A nanobody against a MafI family immunity protein

The binder covers a mostly helical face of a MafI family immunity protein from Leeuwenhoekiella, where hydrophobic and aromatic side chains lie among acidic residues and histidines.

Target sequence: MFADSLKTKIKELTKEILTDDWKANYSNKNTKSLGIQDAELIISDFLEHREYTCAFEHLEYVISETETQLTGEQAQKMEKLGLSLKMK

Starting nanobody: QVQLQESGGGLVQAGGSLRLSCAASGSISSNNMMGWYRQAPGKEREFVAAIIGDDITRYADSVKGRFTISRDNAKNTVYLQMNSLKPEDTAVYYCAVVFFSEGNKRYWGQGTQVTVSS

Backbone model:
């Protein structure tokens, strides 16, 4: 269903952005936030409980706080997801 | 093992305010999320608000701007300040905690009734 598609898209985009390389580097950008250290687990918990907006907001937060550079394709996926969640 | 106890529920008129508290006892790891869910009769339990660590907050759209979640780590207590209450906020409010280091293990409180009269 639509909700299952949102879950899958957010989950896959999260894994695509929050890679092992990303995890190795995040301490050099911001080490004070527990929400960054456990970001994937937090996002996963929101997704498992159908809180897709909260999961997406957390992914946005993490990207912004760590100044993570997105590819053009990743940025487009983030924008499309944001629009889809607002139309809910 | 964690035990959660909610308090602060009650009857209030529309436009009023309530402050809920949830005290956690037992072994509490530092990497957790605490939050509030609610369930009205005949409806599914729904998310209200969560706090991750000390300062990251998330809210359901229906309560943004009216509810504020906060936490006192010294007391292992989370609070929900509910302002501008509406009859549709009537529900049993449940505290929850999630421990990420334990595979997102989730614990629930017993609930506290909030009734908002018009």
């Amino acid at each position: 269903m639509f909700a299952d598609s949102l879950k899958t898209k957010i989950k896959e985009l999260t894994k695509e952005i929050l890679t092992d390389d990303w995890k190795a580097n995040y301490s050099n950008k911001n080490t004070k936030s527990l929400g960054i250290q456990d970001a994937e687990l937090i996002i996963s918990d929101f997704l498992e409980h159908r809180e897709y907006t909260c999961a997406f907001e957390h992914l946005e937060y993490v990207i912004s706080e760590t100044e993570t550079q997105l590819t053009g394709e990743q940025a487009q996926k983030m924008e499309k997801l944001g629009l889809s969640l607002k139309m809910k | 093992q964690v035990q959660l106890q909610e308090s602060g529920g009650g009857l209030v008129q529309a436009g009023g305010s309530l402050r809920l508290s949830c005290a956690a006892s037992g072994s509490i790891s530092s990497n957790n999320m605490m939050g509030w869910y609610r369930q009205a009769p005949g409806k599914e339990r729904e998310f209200v608000a969560a706090i991750i660590g000390d300062d990251i907050t998330r809210y359901a759209d229906s309560v943004k701007g009216r509810f504020t979640i906060s936490r006192d780590n010294a007391k292992n207590t989370v609070y929900l300040q509910m302002n501008s209450l509406k009859p549709e906020d009537t529900a049993v409010y449940y505290c929850a905690v999630v421990f990420f280091s334990e595979g997102n293990k989730r614990y629930w409180g017993q609930g506290t009734q909030v009734t908002v009269s018009s």

Residues are numbered sequentially along each chain, not by an antibody scheme. Every structure here is predicted, and every outcome is computed from the modelled interface rather than measured. Each step makes substitutions in the template, the best design so far.

What happens when R58→P and F100→Y are made together? The binder's R58, in CDR2, lies against target F46, E57 and H58 and hydrogen-bonds to H58, while F100, in CDR3, rests on target D38, L41 and I42. Predicted affinity is lower. Y100 adds contact with D45, but P58 keeps only F46, and binder M33 loses F46. The lost reach of arginine is a plausible cause, though neither substitution is tested alone.

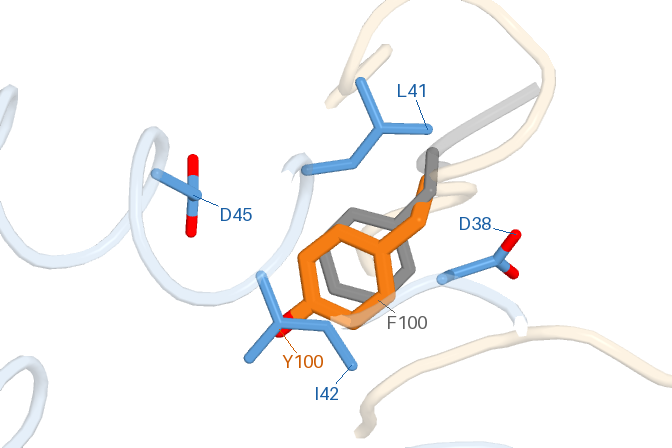
F100→Y beside target D38, L41, I42 and D45, with the old side chain gray, the new one orange and target residues blue. Each close-up shows one of several predicted models, with close polar atoms joined by dashes; the text counts only contacts that most of the models share.

How does R106→Q fare? This CDR3 arginine forms a salt bridge with target D45 and both touches and hydrogen-bonds to H49. The variant is expected to be a much weaker binder. It has no reliable modelled pose, so its contacts are unknown, but neutral glutamine cannot form the salt bridge.

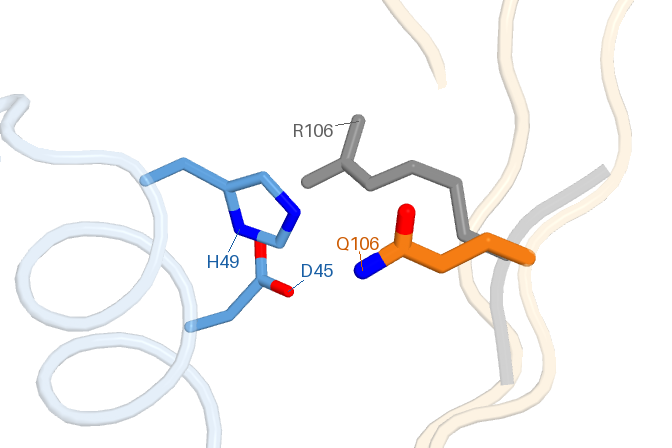
R106→Q laid onto the template's pose, with target D45 and H49.

What about R106→E, at the same position beside target D45 and H49? This is predicted to be strongly deleterious. The pose is again uncertain, and a carboxylate here would probably repel D45.

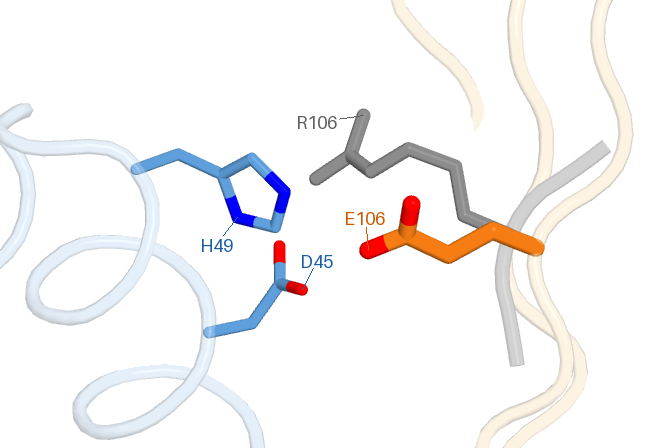
R106→E laid onto the template's pose, with target D45 and H49.

What does G53→R do in CDR2, where glycine only grazes target L34? Predicted affinity falls. R53 meets L34 and forms a salt bridge with target D38, and binder I56 also reaches L34. These gains do not explain the loss; perhaps the loop needs glycine's flexibility.

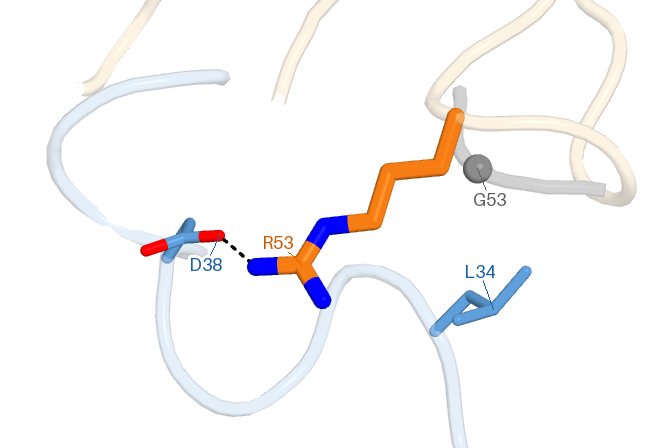
G53→R with target L34 and D38.

What follows from F100→L, replacing the ring that rests on target D38, L41 and I42? The substitution is predicted to be neutral. Leucine touches the same residues, while binder A50 gains contact with target F46 and I52 loses it. Leucine apparently covers this patch adequately in this template, which stays unchanged.

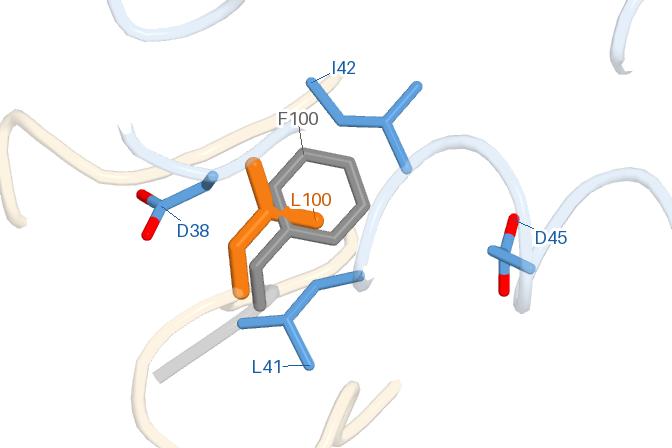
F100→L with target D38, L41, I42 and D45.

How do V98→T and N104→S affect CDR3? V98 sits against target D45, and N104 hydrogen-bonds to the backbone of target L41. The pair is predicted to be beneficial and enters the template. Neither new residue keeps a steady target contact, and binder I52 loses F46, but F100 now extends to D45. The loop may settle differently around its phenylalanine, though the credit cannot be assigned to either substitution.

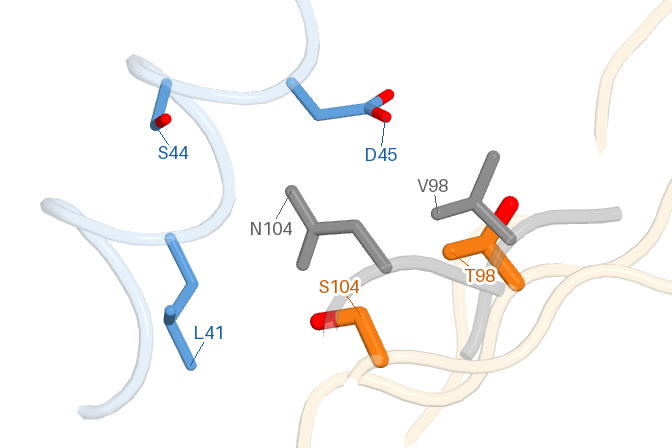
V98→T and N104→S with target L41, S44 and D45.

What is the effect of Y59→I, at a CDR2 position that just brushes target C54? The variant is expected to be a stronger binder and becomes the template. I59 is equally peripheral, but binder Y37 now meets target H49, and binder D61 meets T53. The benefit may be indirect, through a shift in how the framework sits.

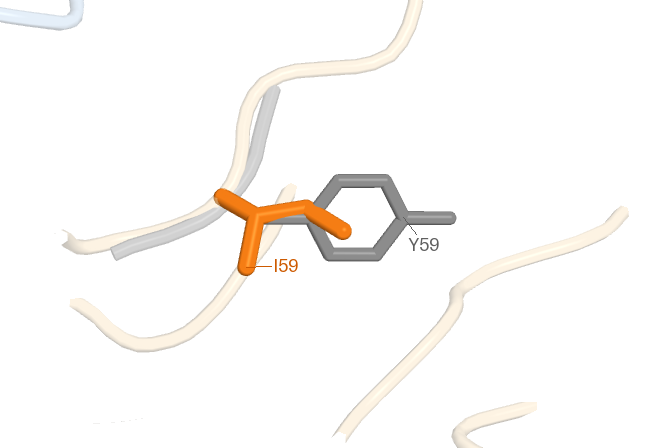
Y59→I, with no target residue close enough to be drawn.

How does R106→P compare with an arginine that is still paired with target D45? Predicted affinity is lower. Proline makes no lasting target contact, so the likely cost is the salt bridge, perhaps along with a stiffer backbone.

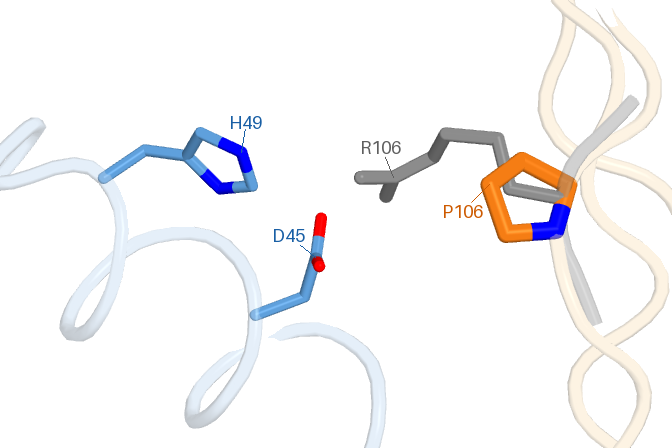
R106→P with target D45 and H49.

What does F100→L do now that the ring touches target D45 as well as D38, L41 and I42? This time it is predicted to be deleterious. Leucine gains L34 but misses D45. The template has changed since the earlier attempt, and leucine seems unable to match the ring's wider coverage.

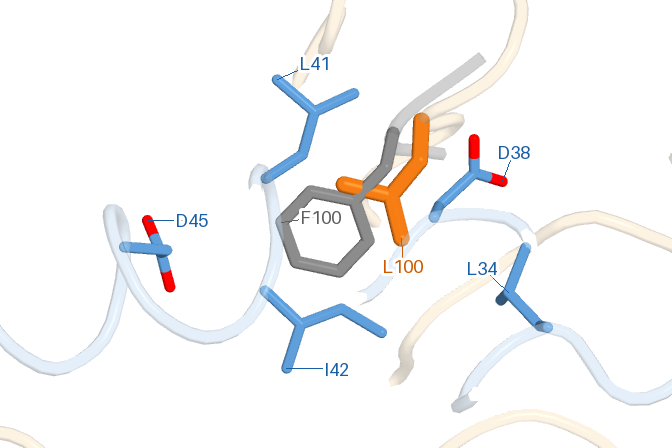
F100→L with target L34, D38, L41, I42 and D45.

What comes of combining I56→D with F100→I? In CDR2, I56 leans on target Y61, while F100 spans D38, L41, I42 and D45. Predicted affinity drops sharply. D56 stays against Y61, but I100 retains only D38 and I42. Binder S101 gains a backbone hydrogen bond to D38, while I52 loses target I42 and D61 loses T53. Reduced hydrophobic packing may be responsible, but this step cannot separate the substitutions.

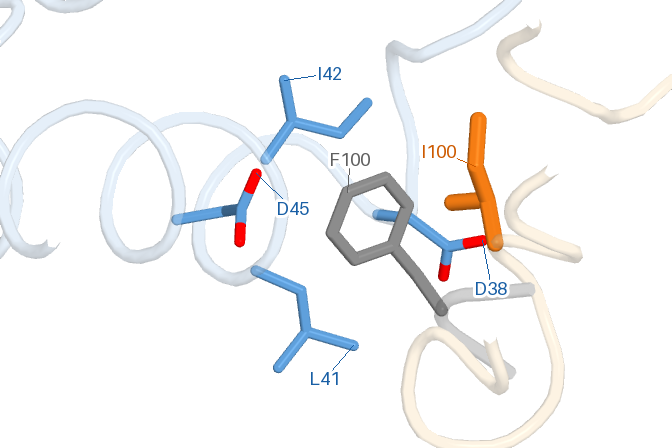
F100→I with target D38, L41, I42 and D45.

What happens with K105→I, at a CDR3 position with no persistent target contact? Predicted affinity is higher, and the substitution is carried forward. I105 has no steady contact either. Elsewhere, binder F47 gains target H49, while I52 loses I42 and D61 loses T53. These contacts offer no clear explanation, though isoleucine might steady the loop.

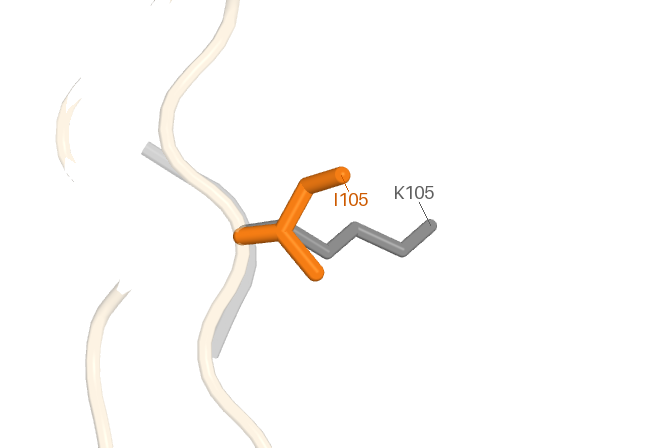
K105→I, with no target residue close enough to be drawn.

How do M33→E and R58→Y fare together? M33, in CDR1, skims target D45 and F46, while R58 lies along F46, C54, E57 and H58 and hydrogen-bonds to H58. A weaker binder is expected. Y58 preserves those contacts, but E33 brings a negative charge close to D45. Repulsion is a reasonable suspect, although losing arginine's charge near E57 could also matter.

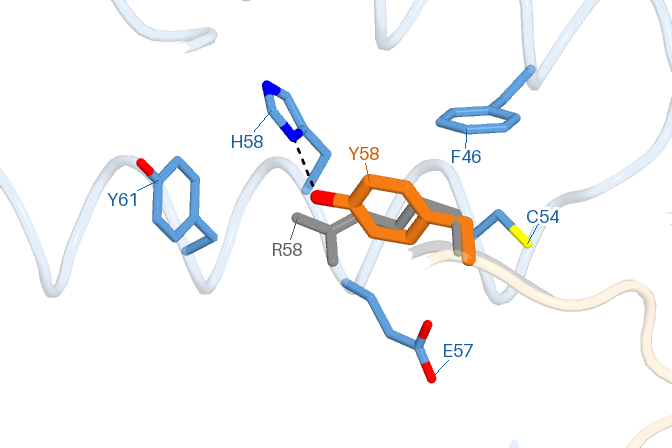
R58→Y with target F46, C54, E57, H58 and Y61.

What about R106→K, which changes the positive group paired with target D45? It is predicted to be deleterious. Lysine keeps the salt bridge, and binder D61 regains T53, but binder N31 loses target L34 and F47 loses H49. Charge alone seems insufficient, so arginine's length and flat guanidinium group may help set the pose.

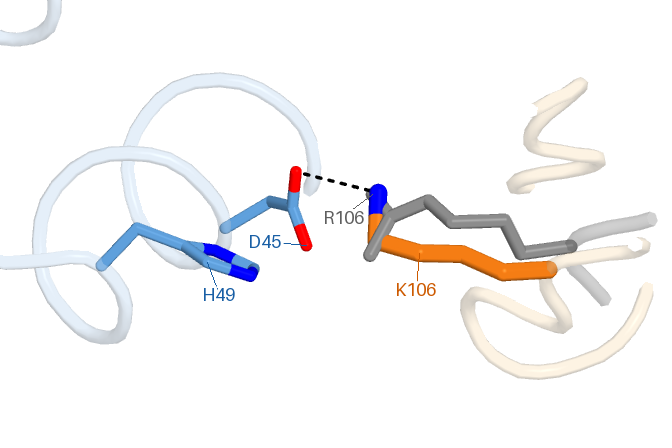
R106→K with target D45 and H49.

What results from F100→V, in place of the ring over target D38, L41, I42 and D45? The variant is expected to be a far weaker binder. Valine misses D45, and binder Y37 and F47 both lose H49. Binder M33, I52 and D61 pick up F46, I42 and T53, respectively, but these apparently cannot compensate for so small a side chain.

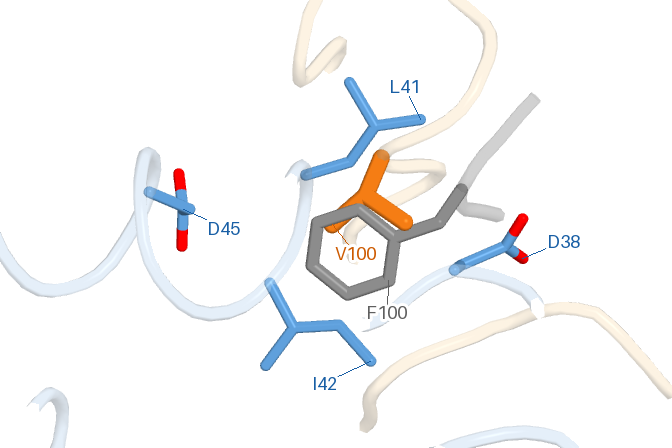
F100→V with target D38, L41, I42 and D45.

How does F100→I behave alone on that same patch? Predicted affinity is much lower. Isoleucine keeps D38, L41 and I42 but not D45. Binder I52 gains I42, while F47 loses H49 and I56 loses L34. This substitution could therefore account for the earlier drop when paired with I56→D. Isoleucine and valine both branch next to the backbone, which may fit here less well than leucine's shape.

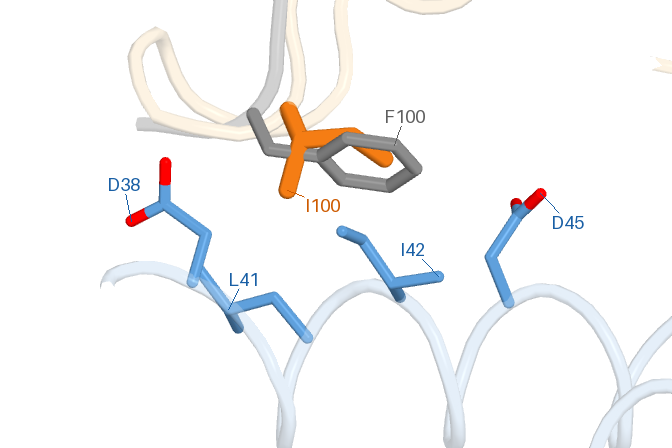
F100→I with target D38, L41, I42 and D45.

What do I56→A and R58→Y do together? I56 touches target L34 and Y61, and R58 runs along F46, C54, E57 and H58, with its hydrogen bond to H58. The pair is predicted to be deleterious. Y58 again keeps arginine's contacts, but A56 has no steady partner. Binder N31 loses L34, while I52 gains I42. Lost hydrophobic packing may explain the result, though tyrosine could share the blame.

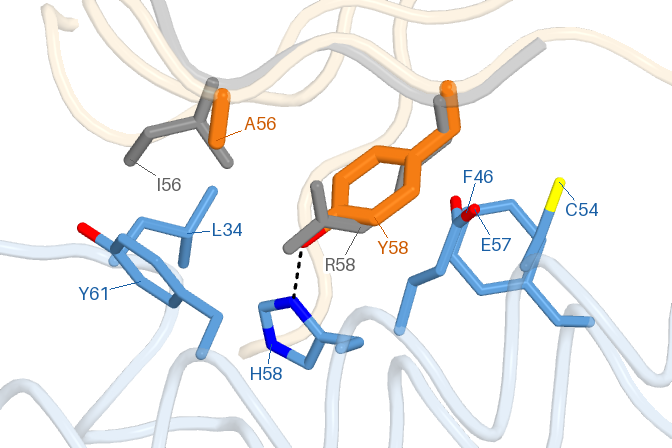
I56→A and R58→Y with target L34, F46, C54, E57, H58 and Y61.

The best design overall carries Y59→I, V98→T, N104→S and K105→I. Its interface is confidently modelled, and its predicted affinity is much higher than that of the start, although none of the new side chains makes a steady target contact.

Final sequence: QVQLQESGGGLVQAGGSLRLSCAASGSISSNNMMGWYRQAPGKEREFVAAIIGDDITRIADSVKGRFTISRDNAKNTVYLQMNSLKPEDTAVYYCAVTFFSEGSIRYWGQGTQVTVSS

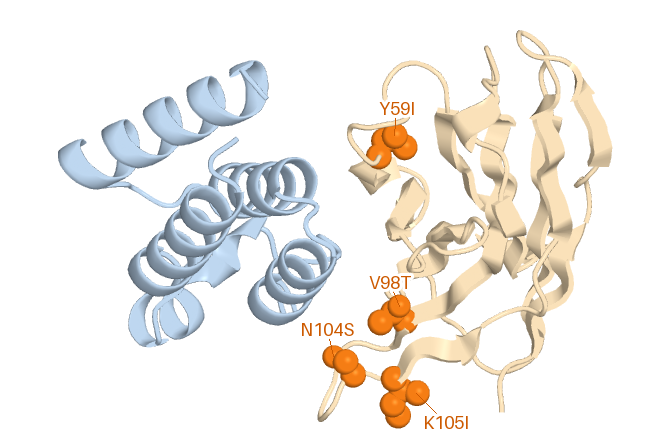
The whole final complex, with the target pale blue, the binder pale orange and side chains that differ from the start shown as orange spheres.

Against this target, the predictions favor arginine at binder position 106, paired with target D45, and phenylalanine at 100, covering target D38, L41, I42 and D45. They also support keeping R58 along target F46, C54, E57 and H58, and hydrophobic I56 against L34 and Y61, although those positions change only in paired substitutions. The modelled framework contributes too: binder Y37 meets H49, F47 covers F46, H49 and E51, and D61 and K64 form salt bridges with target K88 and E57, respectively.

The predictions argue against replacing R106, even with lysine, against valine or isoleucine at 100, and against arginine at 53. More tentatively, they discourage an acidic side chain facing D45. They favor preserving the main contact residues while varying the positions beside them.